Editing a minibinder against phosphoglycolate phosphatase

The target was phosphoglycolate phosphatase from Eubacteriales.

Target sequence: MNDIKAVLFDLDGTLLDSMYVWQYVDEEFLCRRGITPPDDYGRQCSHRSFYETALYTIDLFNLPETPEQLMQEWTDLAIDEYRHNVKLKPFARETVELAIKNGYKTAVCTSQTPELYTPVLHHTGLWGMFETISSAAVFGKGKQYPDIYLDTAKTLGVPPENCIMLDDVSASLKAARQAGMMTIGIIEPLSSQSPEEMELYSDKLVKELDKNIFTF

Starting binder: MGFYFTEEESIRFFLVQVLYSVIPEEEREKLGKMTTEELREYAIKKLKEQGREELAEAVERIR

The two are predicted to dock like this:
């Protein structure tokens, strides 16, 4: 086992109980129009991009808006939910505190933009608990590539083989392993990850955060 | 809702989030009519007007 010196945390589905947000957005959007979403609406959207989902929604409900107007309203609702209502997953704060208590450097590695993660970290109480926050949106390359993990390790001054990455997305875990990191997979039911891939790309796989998270 | 973002849609979502922080609410509606490159240029302009040079550089780099 490597001598661990740093922990990188994902936000959505890992430290944040935020996977419900897009379901809330569509329910609120349709409720404003007096529409109850059909049972299969979520499934029908799962094979569509954001723009294609707007087109599908307009056609399905004969809405007068443009796809850009739907996307804007959906974006407004999502940002507002992150800023005001998203909560930590159980034991999330204690997990970050445990990493610090163990002497590990801490970082965030997220797909969120600073405009999204800054208010959510403030209102959940995690602001200031990380040495660095790496955003794939700012970095310019997604979390499915090893580049952001290598850059984060370099910023922390820690070799990748002495880092742990926590994430609920199998492609992110795979990329962190490609960078040379140990990985802890978090099972998040709403992220719809392949159980086989999560097992394959996790050195440890858990359903919840707890006091033993860093014990292998 | 279980959609996905394409690479371009992810960039647009990011640019819209940046612009929401730097433009008045009454200007938000017209963002939907702008191309990704128009949004990028507008975001860069507004960020520089507010002295947020580091974020403007990040917006310029994102592809």
């Amino acid at each position: 086992m490597n001598d661990i010196k740093a922990v990188l945390f994902d936000l959505d589905g890992t430290l944040l109980d935020s996977m419900y947000v897009w379901q809330y957005v569509d329910e609120e959007f349709l409720c404003r129009r007096g529409i109850t979403p059909p049972d299969d609406y979520g499934r029908q959207c799962s094979h569509r991009s954001f723009y294609e989902t707007a087109l599908y929604t307009i056609d399905l409900f004969n809405l007068p808006e443009t796809p850009e107007q739907l996307m804007q309203e959906w974006t407004d609702l999502a940002i507002d939910e992150y800023r005001h209502n998203v909560k930590l997953k159980p034991f999330a704060r204690e997990t970050v505190e445990l990493a610090i208590k163990n002497g590990y450097k801490t970082a965030v590695c997220t797909s969120q933009t600073p405009e999204l993660y800054t208010p959510v970290l403030h209102h959940t109480g995690l602001w200031g608990m990380f040495e660095t926050i790496s955003s794939a949106a700012v970095f310019g390359k997604g979390k499915q590539y090893p580049d952001i993990y290598l850059d984060t390790a370099k910023t922390l001054g820690v070799p990748p083989e002495n880092c742990i990455m926590l994430d609920d997305v199998s492609a992110s875990l795979k990329a962190a392993r490609q960078a040379g990191m140990m990985t802890i997979g978090i099972i998040e039911p709403l992220s719809s990850q392949s159980p086989e891939e999560m097992e394959l790309y996790s050195d440890k796989l858990v359903k919840e955060l707890d006091k033993n998270i860093f014990t292998f | 809702m279980g959609f996905y973002f394409t690479e371009e849609e992810s960039i647009r979502f990011f640019l819209v989030q940046v612009l929401y922080s730097v433009i008045p609410e009454e200007e938000r509606e017209k963002l939907g009519k702008m191309t990704t490159e128009e949004l990028r240029e507008y975001a860069i302009k507004k960020l520089k007007e507010q002295g947020r040079e580091e974020l403007a550089e990040a917006v310029e780099r994102i592809r």

Every structure and outcome here was computed, and none was measured at the bench.

The first mutant, Y4K with F5M, was predicted to be a worse binder than the running best, at that point the starting design. Both edits sat in the binder's opening loop. Y4 had rested against target H47, R48 and S49 and made backbone hydrogen bonds with R48 and F50, while the binder's F5 had nestled against target W22 and F50. The mutant could not be placed reliably on the target, so its contacts were unknown. Removing two neighboring rings at once may have left the loop too little support, but neither edit could be blamed alone.

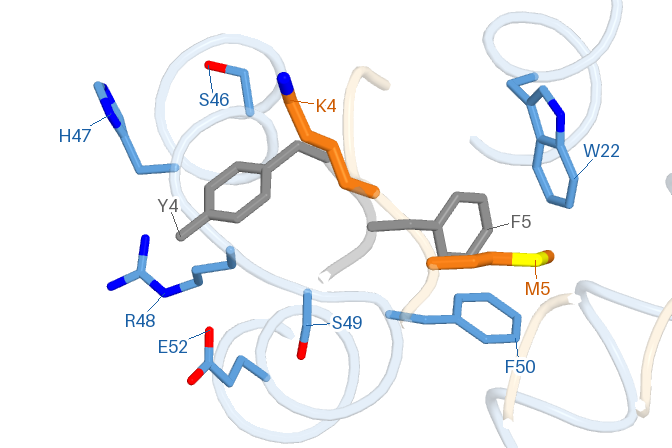
Binder edits Y4K and F5M near target W22, H47, R48, S49 and F50, with old side chains in gray, new ones in orange and target residues in blue. Each close-up shows one of several predicted models, with close polar atoms joined by dashes; the description keeps to bonds found in a majority of the models.

With F5I and Q17V, the binder was predicted to hold the target more loosely. Isoleucine replaced the flat ring beside target W22 and F50. In the binder's first helix, valine replaced a glutamine that had touched target I79 and hydrogen bonded to T113. No dependable arrangement of the complex emerged. A side chain that branches close to the backbone may fit the aromatic pair poorly, though its effect could not be separated from that of Q17V.

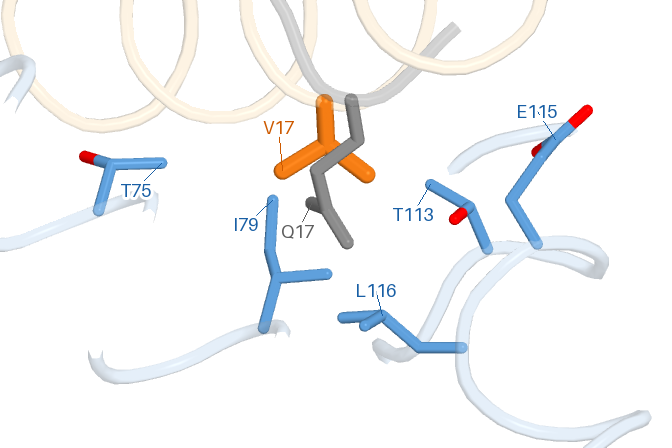
Binder edit Q17V, with target I79, T113 and L116.

For E9P with A58R, the computed outcome against the running best was negative for binding. E9, in the binder's first helix, had hydrogen bonded to target S49 and to the backbone of F50 and Y51. A58, in its fourth helix, had only grazed target V138. The mutant's position on the target was uncertain. Glutamate is well suited to accepting hydrogen bonds from backbone NH groups, whereas proline's side chain cannot do so and can distort a helix, making E9P the likelier cause.

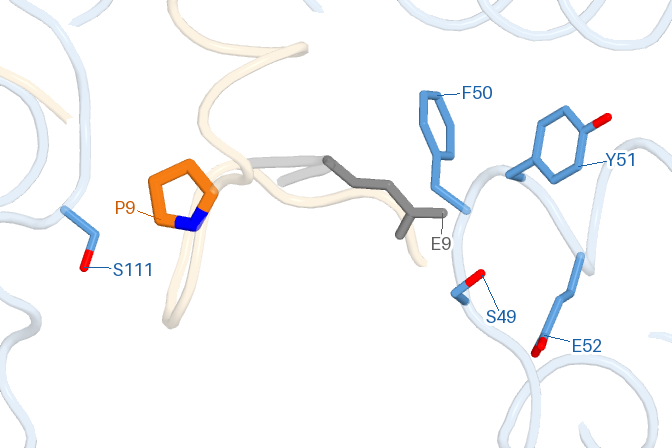
Binder edit E9P, laid onto the earlier design's pose, with target S49, F50 and Y51.

The thing to know about Y4K with Q17E was that it left the predicted interaction about where it had been. The binder's K4 kept the backbone hydrogen bond to target R48 but gave up tyrosine's other contacts. Its E17 still touched target I79 but no longer engaged T113, and its M1 gained a backbone hydrogen bond with target W22. Either the lost contacts mattered little or the changes offset one another. The starting design remained the running best.

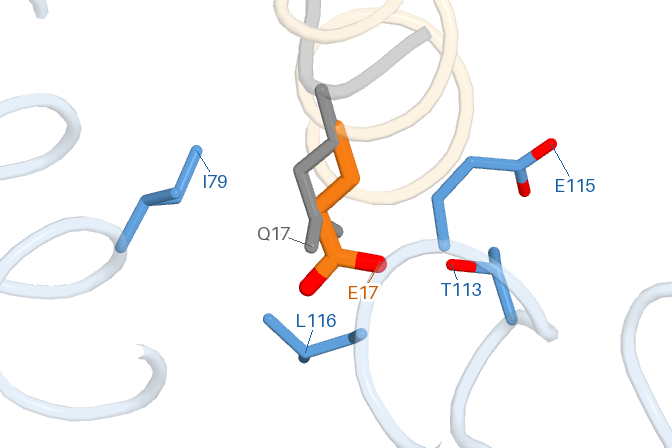
Binder edit Q17E, with target I79, T113 and E115.

When G2N and L55T were made together, predicted binding went up. In the binder's opening loop, G2 had only brushed target G42, C45 and S46, whereas asparagine supplied a side chain that settled against S46. In the fourth helix, position 55 traded a faint contact with target E115 for a faint one with V138. Elsewhere, the binder's Q17 stopped packing against target T113. The fuller contact at S46 was a plausible source of the gain, although the edits were not tried separately. Both were carried forward.

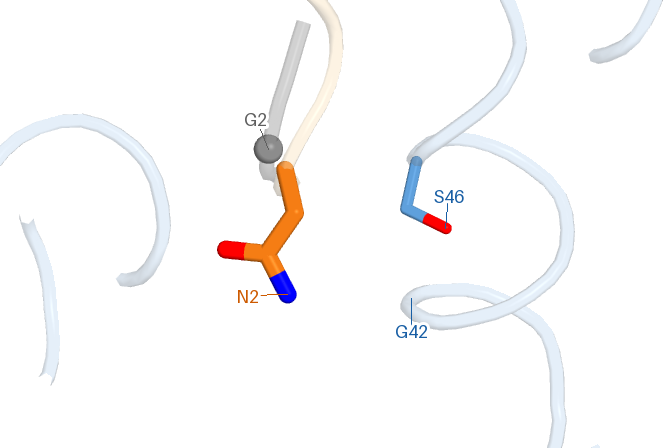
Binder edit G2N, with target G42 and S46.

The mutant combining Y4K and A56L was a better predicted binder than this new running best. As before, the binder's K4 retained only the backbone hydrogen bond with target R48, a bond that needs no particular side chain. Position 56, in the fourth helix, had no lasting contact with the target as either alanine or leucine. Its neighbor T55, however, now pressed against target E115 and hydrogen bonded to it. Leucine may have adjusted how that helix sat, though a contribution from lysine could not be excluded. Both edits joined the running best.

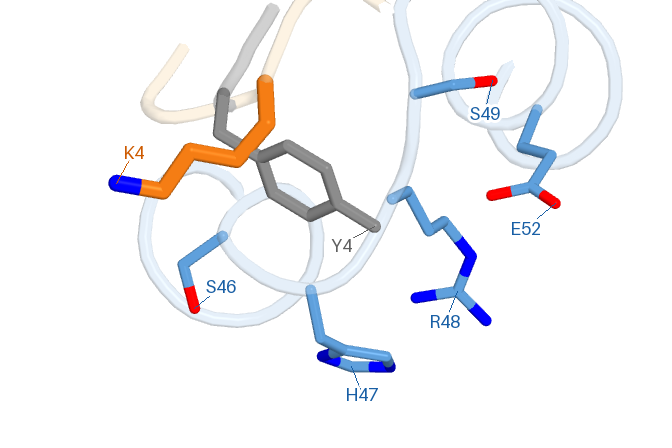
Binder edit Y4K, with target H47, R48 and S49.

With F3D and R61Q, the binder was expected to hold the target far more loosely. F3, in the opening loop, had lain against target W22, S49 and F50. R61, in the binder's fourth helix, had hydrogen bonded to the backbone of target V138. The prediction gave no trustworthy placement for this mutant. Aspartate is short, charged and costly to pull out of water, so it was probably a poor substitute for a ring beside two aromatic residues. Shortening the arginine may have added to the loss.

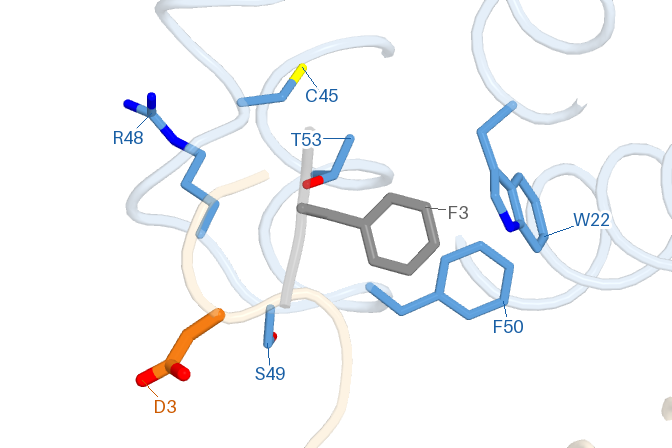
Binder edit F3D, laid onto the earlier design's pose, with target W22, S49 and F50.

Set against the running best, F5V with G32I gave a strongly negative computed outcome. The binder's F5 had been in contact with target W22 and F50, while G32, in its second helix, had just skimmed target Q72. Where the new side chains would sit was unclear. Valine may have been too short to cover the aromatic patch, and isoleucine may have crowded a spot where glycine allowed a close approach. Either could have accounted for the drop.

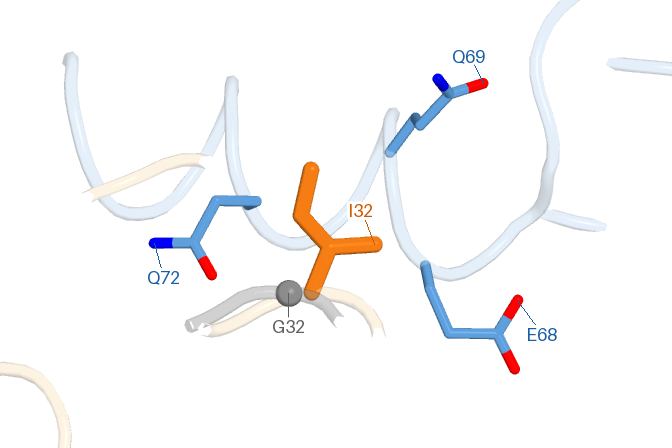
Binder edit G32I, with target E68, Q69 and Q72.

The main point about S21G with T35S was that it greatly strengthened the predicted interaction. S21, in the binder's first helix, had leaned on target E115, whereas glycine made only glancing contact with E115 and R83. Binder position 35, in a loop, had no consistent target contact before or after. Farther away, the binder's R61 gained a hydrogen bond to the backbone of target A137. Removing the serine side chain might have let the helices settle more favorably, but the contacts did not fully explain so large a gain. This mutant became the running best.

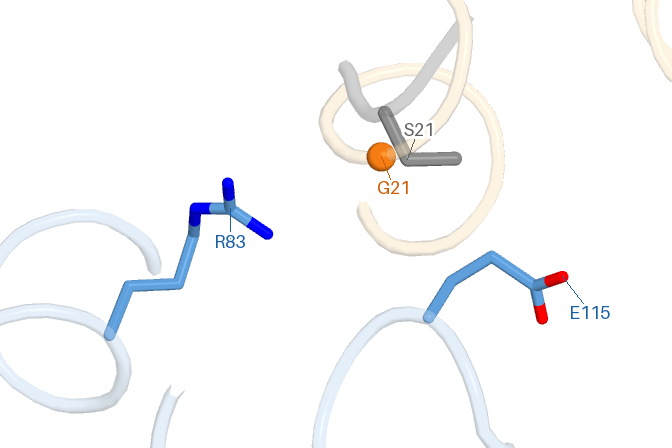
Binder edit S21G, with target R83 and E115.

When Q17T and I62L were introduced, modelled binding stayed roughly level. The binder's T17 touched target L116 where glutamine had touched I79, and its neighbor V18 picked up a contact with target T113. Position 62, in the binder's tail, had no stable contact in either form. This looked like an even exchange of modest contacts along the first helix, and neither edit was kept.

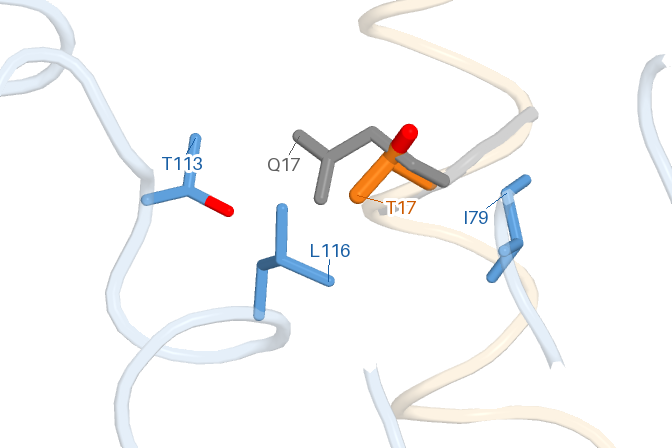
Binder edit Q17T, with target I79, T113 and L116.

The Q17M and L47I mutant was predicted to be a far worse binder than the running best. Methionine reached both I79 and L116 on the target, and position 47, in the binder's third helix, remained at the fringe of target E115. The binder also gained a contact from F3 to target S49 and a hydrogen bond from Y20 to target Q72. However, its F13 lost touch with target I79, and its M1 and R61 lost their hydrogen bonds to the backbones of target W22 and A137, respectively. Methionine may have displaced F13, or isoleucine may have disturbed the packing between the binder's helices. Extra hydrophobic contact at one position did not make for a better interface overall.

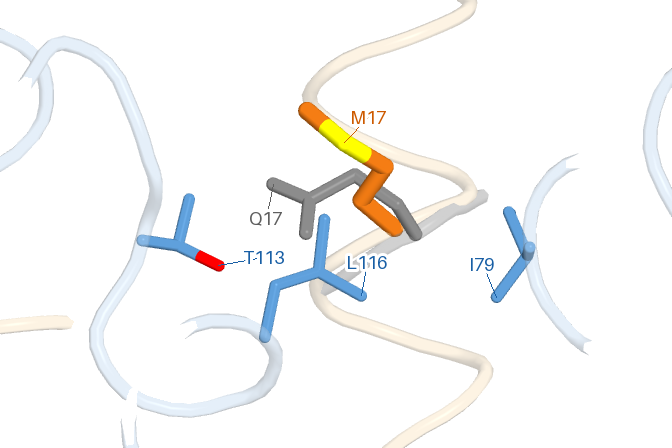
Binder edit Q17M, with target I79, T113 and L116.

With F5M and S10A, the binder was predicted to hold the target much as the running best did. Methionine lay against target W22 and F50 just as phenylalanine had, suggesting that a long, flexible hydrophobic chain could stand in for the ring. Position 10, in the first helix, made no persistent target contact either way. The binder's M1 gained a contact with target C45 and lost its backbone hydrogen bond with W22. The running best was unchanged.

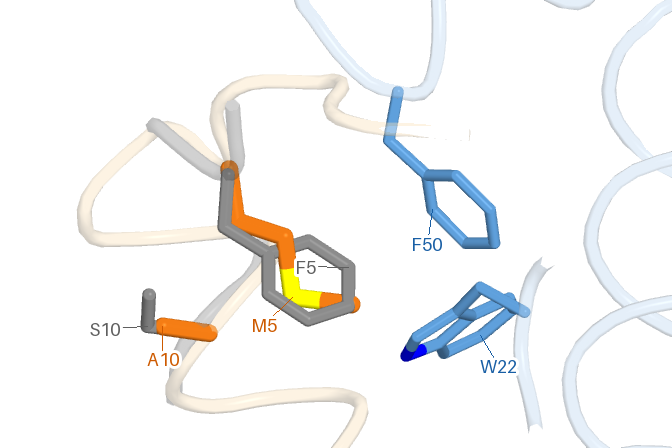
Binder edits F5M and S10A, with target W22 and F50.

For F5M with L47A, the computed outcome was sharply negative for binding. M5 again met target W22 and F50, while A47 lost leucine's light touch on target E115. The binder's Y20 switched its hydrogen bond from target D76 to D80 and moved against R83, and the binder's A58 closed in on target V138. Its R28 lost a salt bridge with target D80, though it also escaped the like charge of R83. Since F5M had just been tolerated in the same design, albeit alongside S10A, suspicion fell on L47A. The leucine may have mattered mainly for holding the binder's helices in position.

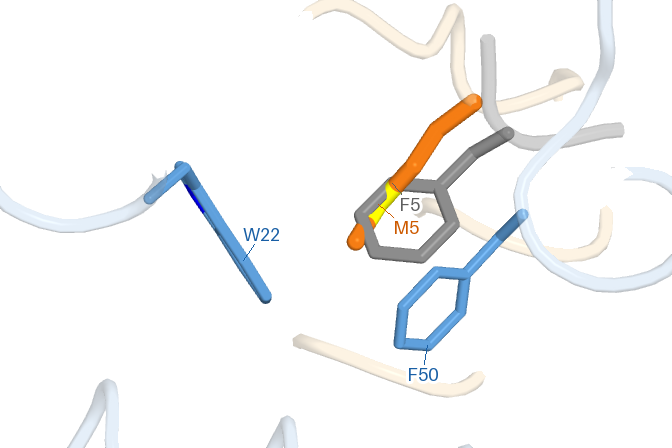
Binder edit F5M, with target W22 and F50.

The thing to note about F5S with T55I was that it greatly weakened the predicted interaction. No reliable bound structure came out, leaving only the old contacts to reason from. Small, polar serine would offer little surface to target W22 and F50, and isoleucine lacks the hydroxyl with which the binder's T55 could hydrogen bond to target E115. Each edit removed chemistry that suited its surroundings, and both may have contributed.

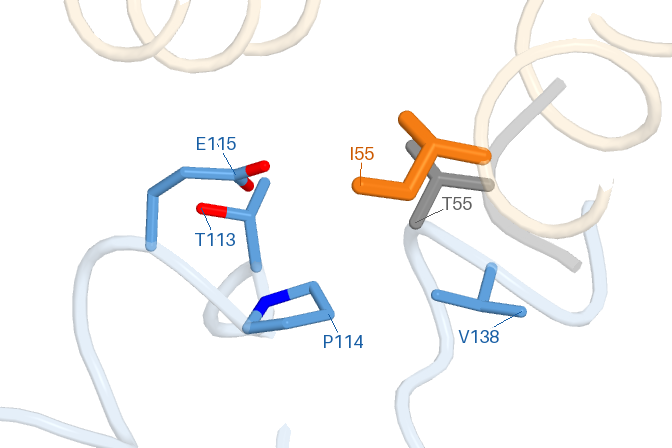
Binder edit T55I, with target P114, E115 and V138.

When E9G and Q17E were made in the first helix, predicted binding fell steeply. The binder's E9 had hydrogen bonded to the backbone of target F50 and Y51, and its Q17 had rested on target I79. The mutant could not be positioned with any certainty. Glycine removed the carboxylate at position 9 and may also have loosened the helix. Because Q17E had appeared in an earlier neutral mutant, E9G seemed the more probable cause, although the surrounding design had changed since then.

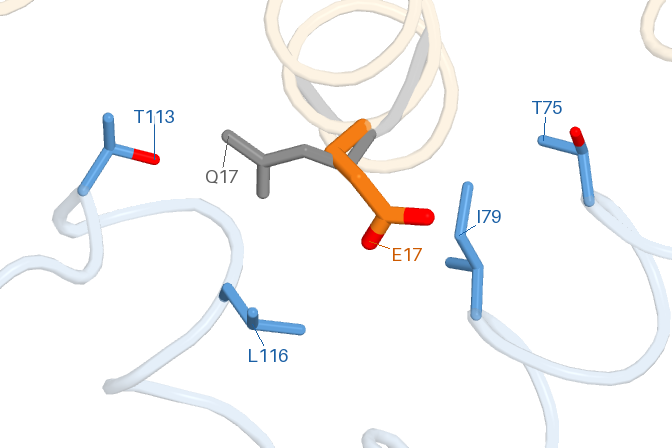
Binder edit Q17E, laid onto the earlier design's pose, with target I79, T113 and L116.

The best design overall was the one reached with S21G and T35S, which also carried G2N, Y4K, L55T and A56L. It was predicted to bind far better than the starting design, and its interface was modelled with confidence.

Final binder: MNFKFTEEESIRFFLVQVLYGVIPEEEREKLGKMSTEELREYAIKKLKEQGREETLEAVERIR

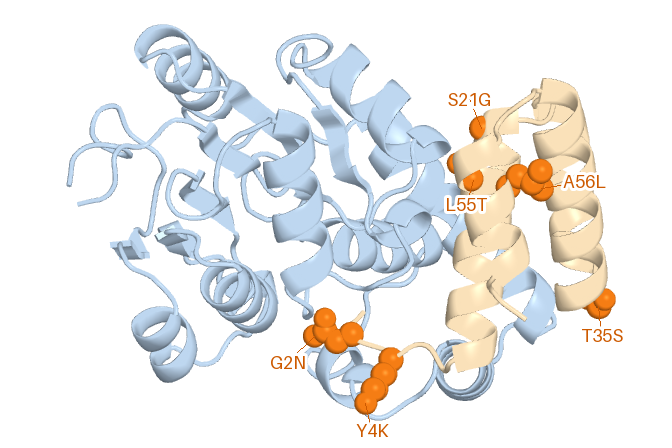
The whole final complex, with the target in pale blue, the binder in pale orange and the side chains that differ from the start as orange spheres.

Taken together, the predictions favored large hydrophobic side chains around target W22 and F50. The binder's F3 and F5 met both rings, while its M1 and F13 added cover on W22. Methionine could serve at position 5 in one pairing, but every mutant with isoleucine, valine or serine there, or aspartate at position 3, lost ground. Nearby, the favored design had asparagine at position 2 against target S46, a backbone hydrogen bond from position 4 to target R48, and glutamate at position 9 to meet the backbone of target F50 and Y51. Both mutants that removed this glutamate fared worse.

Along the first helix, the binder's F13 and V16 covered target T75 and I79, its F14 met target T113, and its Y20 hydrogen bonded to target D76. Position 17 accepted glutamine, glutamate or threonine, while the mutants with valine or methionine there did worse. Polar links completed the interface, from binder R28 to target D80, from binder R52 and T55 to target E115, and from binder R61 to the backbone of target A137 and V138. The predictions also favored designs with glycine at positions 21 and 32 and with leucine kept at position 47, despite its slight contact with the target. Because edits always came in pairs, each of these single-position preferences remained an inference.